# Reading the interface of a minibinder, one step at a time

The target is a thioredoxin domain-containing protein, possibly a single domain of it: MQIIDATSPEQFQQLLAEHPRVLVDFHKDNCPGCRMLEMSLQRVGAGDAGHGTTLLRVQLEVVGEAFFKGLGLQQTPTLSVFRDGDERARLPGFQSPAQIEAAIGEYLGG

The starting design is a minibinder of 82 residues: GPGELVKLNEEEERQMSEMMERMARNLERRLRGLPPEDEEGDDEVAVDRMSRDDLEELRDQFRRFGELGRRVVELIEEILAQ

Predicted starting complex, target first:
């Protein structure tokens, strides 16, 4: 699973256009749930379910609070699933490796 | 790897400990068949609705926090033994 840290709101939007199958990890500093979600994503990336999927990490402190609010994000972490630039699912809070794999299967078609 | 302990700074340890205390309370309530207590917070983990497979993964994750995660791991193992 390819991992990219977004550097700006513009780059985030560009990366969504460039990659057809994307998991987006919206996270922030000093966030225990964010650390837990990252561990789940690492487990998924080590297995076969993450093959052909891009993990795009988007940090509040990097892209700004206005950008998070503009997307309607109400909590961190949030894991979003994008296919061909369209958000197909938004999963607030911690997700287990099994929950992430199920979302990949359902929204990205395996 | 999967057995590698997570390194936390002092602020992260404090916040993780507070989250783990809330999780432990709701795991104890689940063991007794009680509904969870309402918890407000951006980083809340909803342990009352987790499947057995989810709990196994959560247990494995908390094992990586060493002593900090020990109580949460013990409570999950008690639930899985039911």
């Amino acid at each position: 699973m390819q991992i990219i840290d977004a550097t700006s709101p513009e780059q985030f939007q560009q990366l969504l256009a460039e990659h057809p199958r994307v998991l987006v990890d919206f996270h922030k500093d000093n966030c225990p749930g964010c650390r837990m979600l990252e561990m789940s994503l690492q487990r998924v990336g080590a297995g076969d379910a993450g093959h052909g999927t891009t993990l795009l990490r988007v940090q509040l402190e990097v892209v700004g609070e206005a950008f998070f609010k503009g997307l309607g994000l109400q909590q961190t972490p949030t894991l979003s699933v994008f296919r061909d630039g369209d958000e197909r699912a938004r999963l607030p809070g911690f997700q287990s490796p099994a929950q992430i794999e199920a979302a990949i299967g359902e929204y990205l078609g395996g | 790897g999967p057995g590698e302990l997570v390194k936390l700074n002092e602020e992260e340890e404090r916040q993780m400990s507070e989250m783990m205390e809330r999780m432990a309370r709701n795991l104890e309530r689940r063991l007794r068949g009680l509904p969870p207590e309402d918890e407000e917070g951006d980083d809340e983990v909803a342990v009352d609705r987790m499947s057995r497979d989810d709990l196994e993964e959560l247990r494995d994750q908390f094992r990586r926090f060493g002593e900090l995660g020990r109580r949460v791991v013990e409570l999950i193992e008690e639930i899985l033994a039911q």

The site lies around the target's Cys31 and Cys34. One helical stretch presents Pro32, Gly33, Arg35, Met36, Met39 and Ser40, and another presents Pro97, Ala98 and Gln99. Loops contribute Lys28, Asn30, Gln75, Thr76, Pro77, Gly93, Phe94 and Ser96, and a strand adds Pro92.

All structures here, and all gains or losses in binding, are computed predictions that no measurement has confirmed. Each step applies one or more swaps to the best design so far and is judged against it.

## 1. p.Val45Glu and p.Phe65Tyr

The starting design has no reliable placement on the target, so its loop residue Val45 and helix 2 residue Phe65 have no assignable contacts. What comes of adding a charge with p.Val45Glu and a hydroxyl with p.Phe65Tyr?

The pair comes out behind in the prediction and is dropped. The placement remains uncertain, so contacts cannot explain the loss or pin it on either swap.

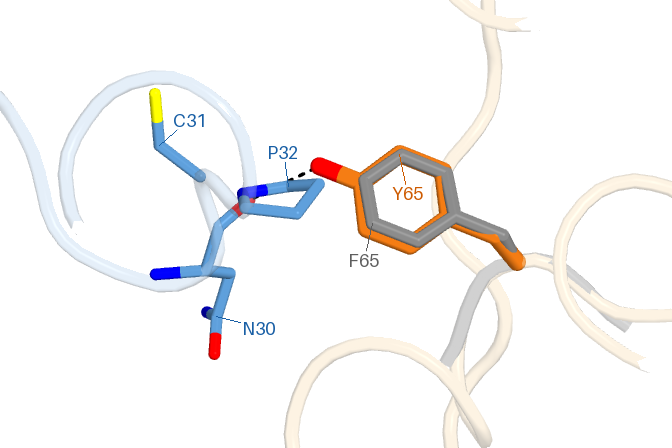
The p.Phe65Tyr swap with the binders superposed, showing the old side chain in gray, the new one in orange, and target Asn30, Cys31 and Pro32 in blue. Only one of the repeated predictions is pictured each time, with dashes for its possible hydrogen bonds; the text follows the consensus of the predictions, so the two can differ.

## 2. p.Asp43Asn

Binder Asp43, in the loop, likewise has no dependable contacts. What happens when p.Asp43Asn keeps its shape but removes its charge?

The swap is expected to help and is carried forward. The binder now takes a defined position, with Asn43 resting against target Pro32 and forming a backbone-to-backbone hydrogen bond with target Thr76. A neutral amide is probably easier than a carboxylate to tuck beside the proline ring.

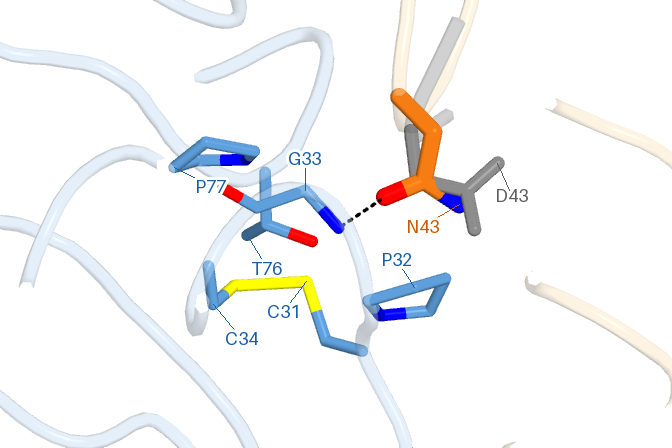
The p.Asp43Asn swap near target Pro32, Gly33, Thr76 and Pro77.

## 3. p.Gln61Asn

On binder helix 2, Gln61 lies against target Met39 and Phe94 and hydrogen-bonds to target Ser40. How does p.Gln61Asn, the same amide on a shorter stalk, fare?

The calculation disfavors it, so Gln61 stays. The variant has no clear binding position, perhaps because asparagine offers less reach and less nonpolar surface to its hydrophobic neighbors.

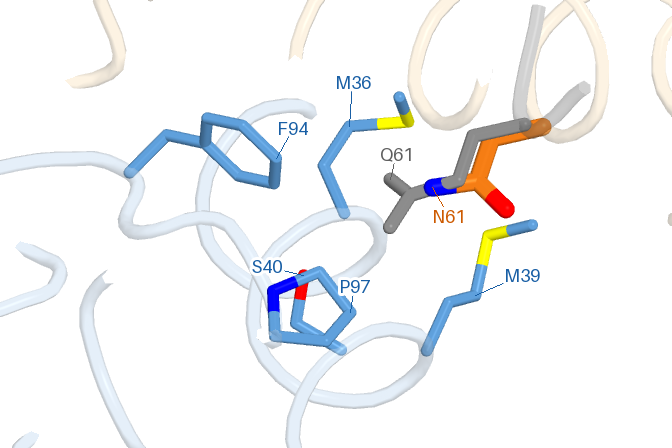
The p.Gln61Asn swap among target Met36, Met39, Ser40 and Phe94.

## 4. p.Asp54Arg

Asp54, also on binder helix 2, touches target Ser96 and hydrogen-bonds to it. What does reversing the charge with p.Asp54Arg do?

It is expected to hurt and is set aside. The complex can no longer be modelled with confidence. A short carboxylate readily accepts a hydrogen bond from serine, a role that the long, donor-rich arginine probably cannot fill.

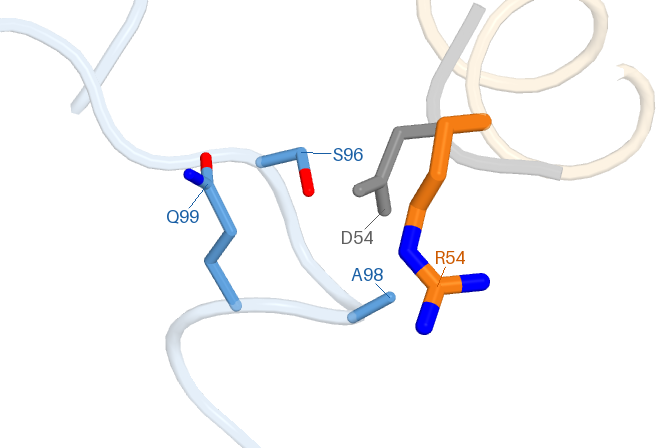
The p.Asp54Arg swap beside target Ser96, Ala98 and Gln99.

## 5. p.Met19Arg

Met19, on binder helix 1, only grazes target Gly33 and Met36. How does the design respond to p.Met19Arg, which puts a charge on a similarly flexible chain?

It falls far behind in the prediction, and Met19 is retained. No dependable arrangement of the partners emerges. Although the old contact is light, this patch offers little to stabilize a charge, which may explain the cost.

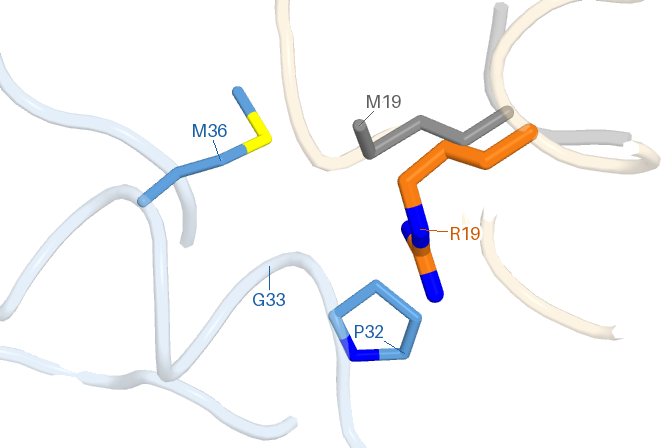
The p.Met19Arg swap facing target Pro32, Gly33 and Met36.

## 6. p.Gln61Trp

Binder Gln61 spans target Met39 and Phe94 while bonding to target Ser40. What if p.Gln61Trp offers them a broad aromatic ring?

The calculation strongly disfavors the swap, and glutamine remains. The binder loses its defined position. Tryptophan suits hydrophobic neighbors chemically, but it is probably too bulky for this space.

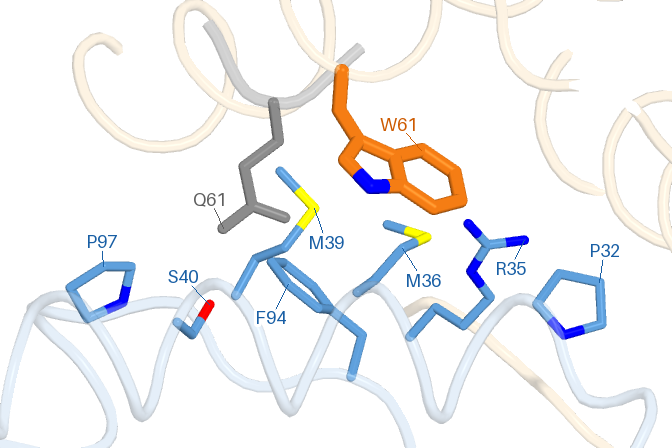
The p.Gln61Trp swap with target Met36, Met39, Ser40, Phe94 and Pro97.

## 7. p.Asp42His and p.Asp54Trp

Binder loop residue Asp42 forms a salt bridge with target Lys28, touches target Gln75 and hydrogen-bonds to the backbone of target Thr76. Binder Asp54 bonds to target Ser96. What follows when p.Asp42His and p.Asp54Trp turn both acids into rings?

Together they are expected to hurt greatly, and neither is kept. The modelled placement becomes unreliable. Removing both sets of polar contacts is a likely cause, though the share of each swap is unknown.

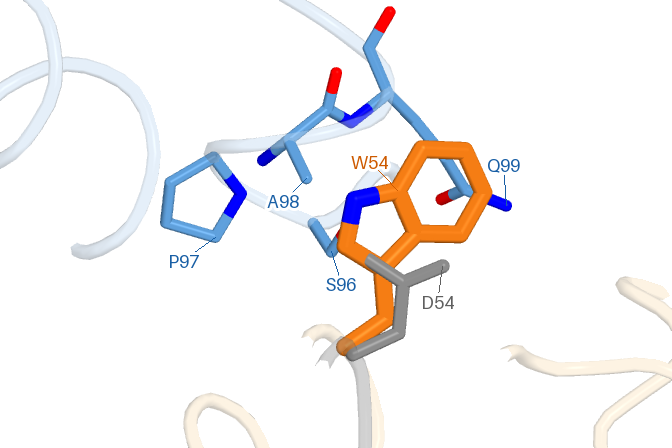
The p.Asp54Trp swap, with the binders superposed, near target Ser96, Pro97, Ala98 and Gln99.

## 8. p.Gln15Phe and p.Asp42Ser

Gln15, on binder helix 1, leans on target Asn30 and Pro32, while binder Asp42 engages target Lys28, Gln75 and Thr76. How do the larger p.Gln15Phe and the smaller p.Asp42Ser work together?

They come out far behind in the prediction and are discarded. Again there is no trustworthy complex to inspect. This step and the previous one both remove Asp42, which suggests that its charge matters, but neither tests it alone.

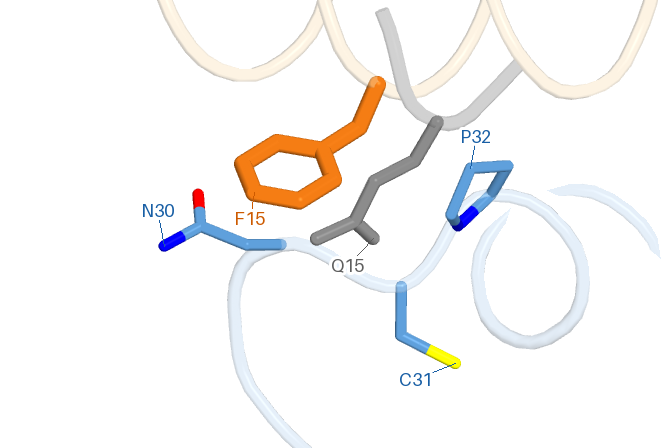
The p.Gln15Phe swap next to target Asn30, Cys31 and Pro32.

## 9. p.Glu44Leu

Glu44, in the binder loop, makes only glancing contact with target Phe94. What is the effect of trading its acid for a hydrocarbon with p.Glu44Leu?

The calculation strongly favors it, and it joins the best design so far. Leu44 settles against target Gln75, and its backbone hydrogen-bonds to that of target Phe94. Elsewhere, binder Gln15 bonds to the backbone of target Asn30 and binder Asp54 reaches target Gln99, while binder Asp42 lets go of Gln75. Leucine sheds water more easily than glutamate, which may let the loop lie close enough to pair backbones.

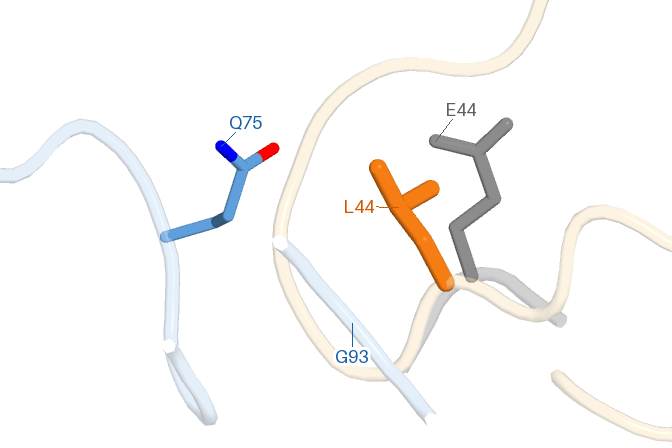
The p.Glu44Leu swap near target Gln75 and Gly93.

## 10. p.Phe62Asp

Phe62, on binder helix 2, presses against target Met36. How does the small acid introduced by p.Phe62Asp compare?

It is expected to hurt badly and is not adopted. The binder cannot be placed reliably, plausibly because a carboxylate is costly to shield from water beside methionine.

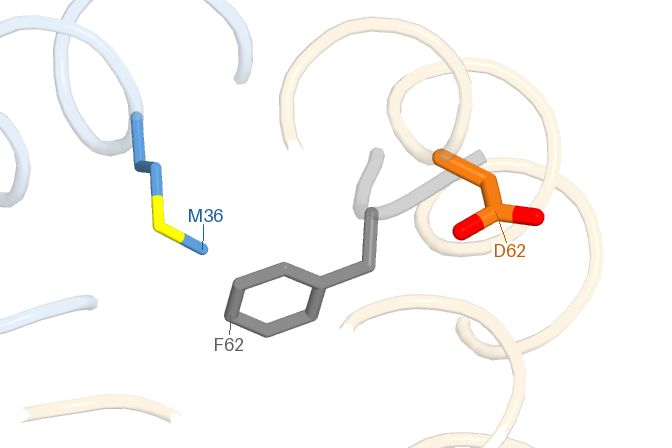
The p.Phe62Asp swap, with the binders superposed, beside target Met36.

## 11. p.Phe62Thr

Binder Phe62 is still in contact with target Met36. What about p.Phe62Thr, whose side chain is small and neutral?

This variant comes out far ahead in the prediction and becomes the best design so far. Thr62 hardly reaches Met36, but binder Met19 now sits snugly against target Pro32 and Gly33. Removing the ring may let helix 1 settle closer, and threonine would provide that room without aspartate's charge. Giving up one contact can evidently accompany a better modelled fit nearby.

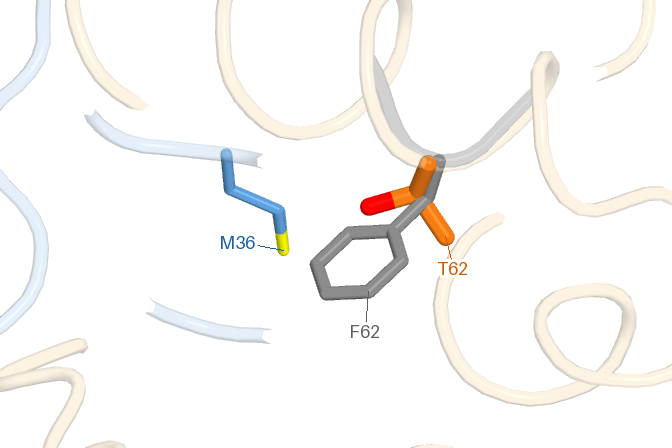
The p.Phe62Thr swap beside target Met36.

## 12. p.Asp54Leu

Binder Asp54 now touches target Ser96 and Gln99 and retains its hydrogen bond to the serine. How does p.Asp54Leu, similarly branched but nonpolar, perform?

It is heavily disfavored by the calculation, so Asp54 stays. The binding position dissolves into uncertainty. Leucine, arginine and tryptophan all lack a side-chain hydrogen-bond acceptor, which is probably what this spot requires.

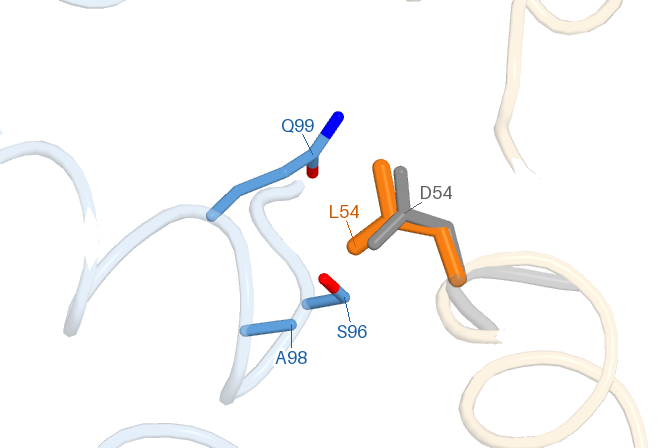
The p.Asp54Leu swap, with the binders superposed, near target Ser96, Ala98 and Gln99.

## 13. p.Met19Tyr and p.Asp53Lys

Binder Met19 covers target Pro32, Gly33 and Met36, whereas Asp53 on binder helix 2 has no consistent target partner. What do p.Met19Tyr and p.Asp53Lys do in combination?

They are expected to help, and both are carried forward. Tyr19 covers the same patch, and Lys53 meets target Ala98. Binder Gln15 gains packing against target Asn30, and binder Asn43 and Leu44 gain backbone hydrogen bonds to target Gln75. Meanwhile, binder Lys7 loses its bond to target Arg35, and binder Asn9 and Glu11 leave Asn30.

A flat ring may suit the proline and glycine surface, and lysine's long chain may supply useful reach. Neither swap can be credited alone.

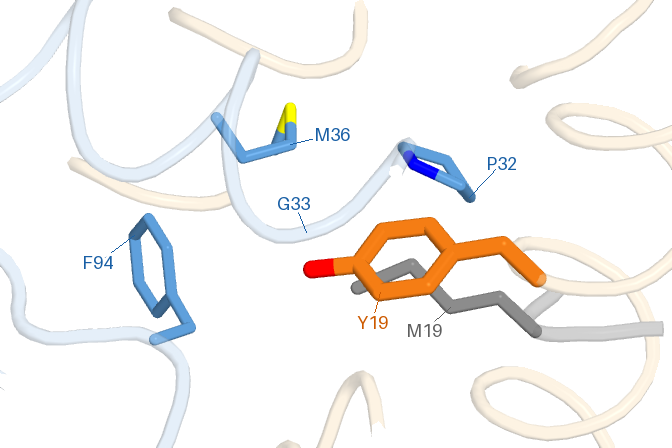
The p.Met19Tyr swap with target Pro32, Gly33, Met36 and Phe94.

## 14. p.Gln61Leu

Binder Gln61 now hydrogen-bonds to the target's Met36 backbone as well as Ser40, and still lies against its Met39 and Phe94. What happens when p.Gln61Leu takes away the amide?

The prediction is about level, and Gln61 is kept. Leu61 contacts target Met39, Ser40, Arg43 and Phe94, and binder Val6 also reaches Met39. Added packing seems to offset the lost hydrogen bonds, a trade that the similarly sized but polar asparagine may be unable to make.

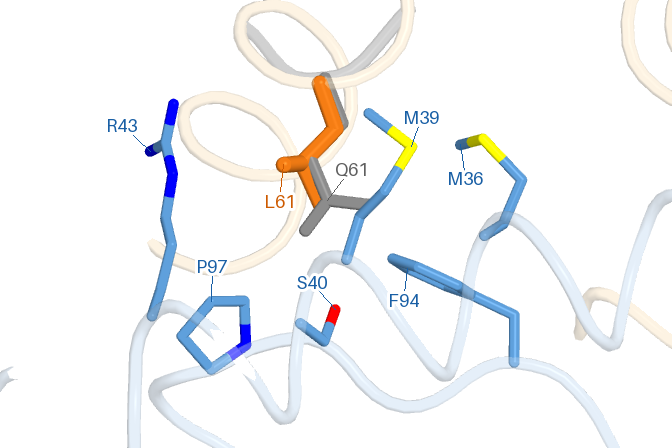
The p.Gln61Leu swap among target Met39, Ser40, Arg43 and Phe94.

## 15. p.Tyr19Arg

Binder Tyr19 lies across target Pro32, Gly33 and Met36. How does p.Tyr19Arg, with a flat charged group in place of the ring, fare?

It comes out far behind in the prediction, leaving Tyr19 in place. Arg19 retains only Pro32. Binder Val6 and Lys7 pick up target Met39 and Arg35, respectively, but the loop's bonds to target Gln75 vanish, as does the bond from binder Gln61 to Met36. As in step 5, a charge appears poorly suited to this largely nonpolar patch.

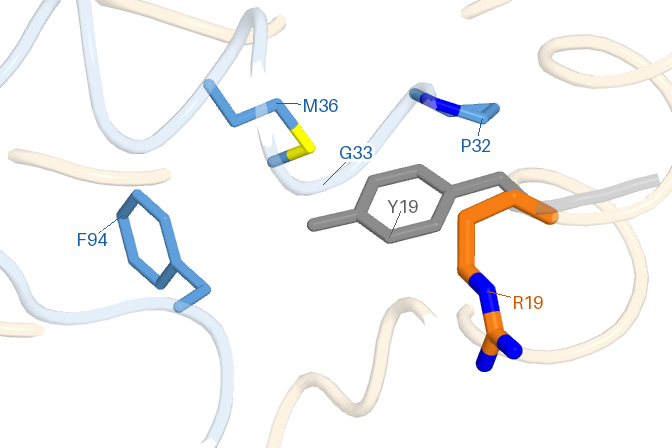
The p.Tyr19Arg swap facing target Pro32, Gly33, Met36 and Phe94.

## 16. p.Glu12Met

Glu12, on binder helix 1, forms a salt bridge with target Arg35. What results from making it nonpolar with p.Glu12Met?

The swap is expected to hurt a great deal and is rejected. The binder docks differently, with Met12 against target Met39, Ser40, Arg43, Phe94 and Pro97. The salt bridge probably helps set the binder's orientation, and rich contacts at one residue need not mean a better interface overall.

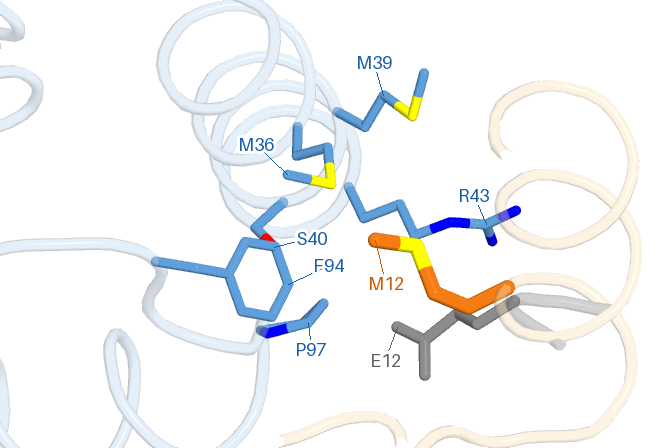
The p.Glu12Met swap, with the binders superposed, near target Met39, Ser40, Arg43, Phe94 and Pro97.

## 17. p.Glu12Tyr

Binder Glu12 remains paired with target Arg35. What about p.Glu12Tyr, which removes the charge but can still hydrogen-bond?

The calculation strongly disfavors this too, and Glu12 stays. The binder again shifts, with Tyr12 touching target Met39, Ser40, Arg43 and Pro97 and bonding to the serine. Both uncharged replacements move to much the same patch, supporting the inference that the charge pair keeps helix 1 in register.

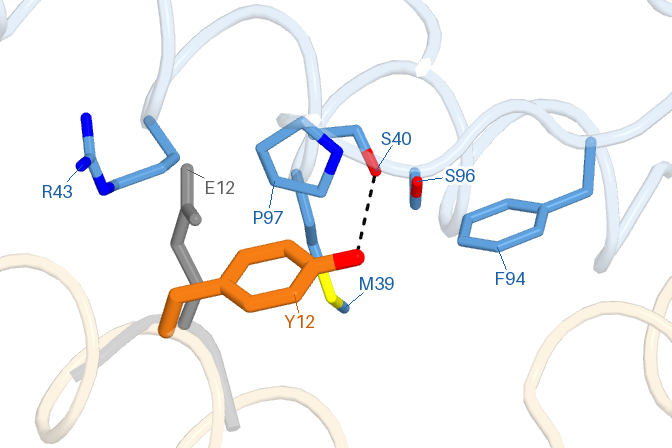
The p.Glu12Tyr swap, with the binders superposed, near target Met39, Ser40, Arg43 and Pro97.

## 18. p.Gln61Glu

Binder Gln61 bonds to the target's Ser40 and Met36 backbone, flanked by its Met39 and Phe94. What does p.Gln61Glu, a charged near-copy, change?

The calculation finds little difference, so the best design so far keeps glutamine. Glu61 contacts Met39, Ser40 and Phe94 and bonds to both the side chain and backbone of Ser40, though no longer to Met36. Its unchanged length probably preserves the packing, while the serine helps accommodate the charge.

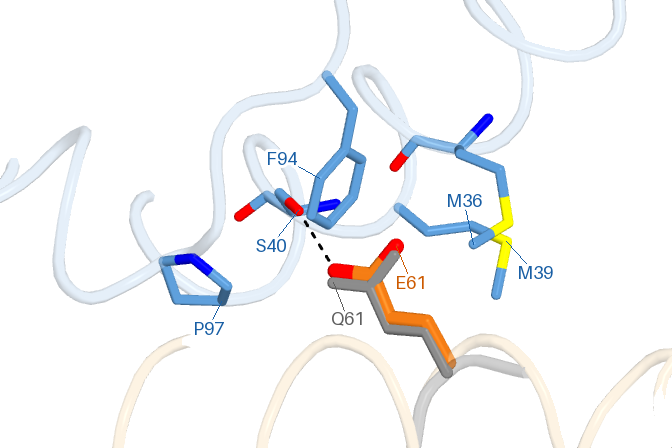
The p.Gln61Glu swap among target Met36, Met39, Ser40 and Phe94.

## 19. p.Val45Trp and p.Gln61Asn

Binder loop residue Val45 rests on target Phe94, and binder Gln61 engages target Met36, Met39, Ser40 and Phe94. What comes of enlarging one with p.Val45Trp and shortening the other with p.Gln61Asn?

The pair lands far behind in the prediction and is dropped. Trp45 finds no lasting contact, and Asn61 keeps only Met39. Binder Asp42 loses its salt bridge to target Lys28 and its bond to the target Thr76 backbone, while binder Asn43 trades target Pro32 for Gly93. Tryptophan may displace the loop, but p.Gln61Asn is already disfavored alone in step 3, so both could contribute.

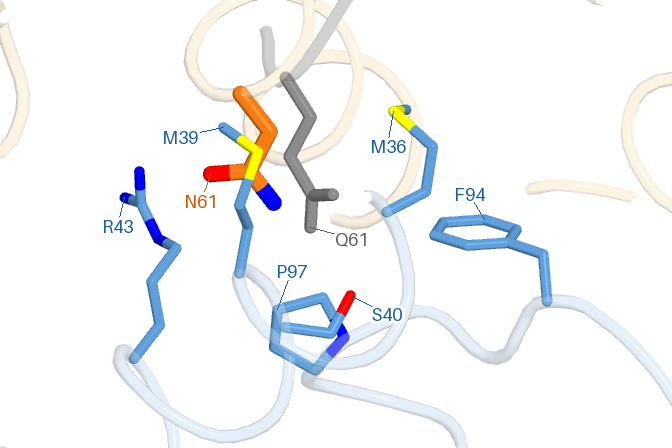
The p.Gln61Asn swap with target Met36, Met39, Ser40, Arg43 and Phe94.

## What this target wants from a binder

The best design overall is the one from step 13: GPGELVKLNEEEERQMSEYMERMARNLERRLRGLPPEDEEGDNLVAVDRMSRKDLEELRDQTRRFGELGRRVVELIEEILAQ

It carries p.Met19Tyr, p.Asp43Asn, p.Glu44Leu, p.Asp53Lys and p.Phe62Thr. It comes out far ahead of the start in the prediction, with a confidently modelled interface.

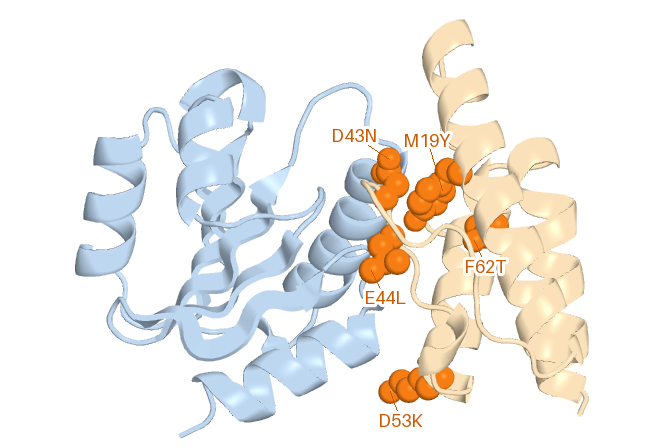
The whole final complex, with the target in pale blue, the binder in pale orange and the side chains that differ from the start as orange spheres.

On binder helix 1, the predictions favor an acid at position 12, opposite target Arg35, over methionine or tyrosine. Position 19 calls for an uncharged surface across target Pro32, Gly33 and Met36. Methionine serves, and tyrosine is favored in combination with binder Lys53. Binder Gln15 and Met16 complete the cover over Pro32.

In the binder loop, they favor neutral Asn43 and hydrophobic Leu44 over acids, with the backbone hydrogen-bonded to target Gln75, Thr76 and Phe94. Binder Asp42, paired with target Lys28, and the compact Val45 appear worth keeping, though each is changed only alongside another swap.

On binder helix 2, they favor aspartate at position 54 for target Ser96 and Gln99, and a small neutral residue such as threonine at 62. Position 61 needs a medium-sized side chain that spans target Met39 and Phe94, with glutamine, glutamate and leucine about equal. Binder Met50, Glu57, Leu58, Arg64 and Phe65 also line the modelled interface, but no step isolates their roles.

The predictions argue against arginine at binder position 19, loss of the acid at 12 or 54, asparagine or tryptophan at 61, and aspartate at 62. Overall, they favor uncharged, well-sized side chains over the target's nonpolar patches, a loop close enough to pair backbones, and acids where the target offers a charged or hydrogen-bonding partner.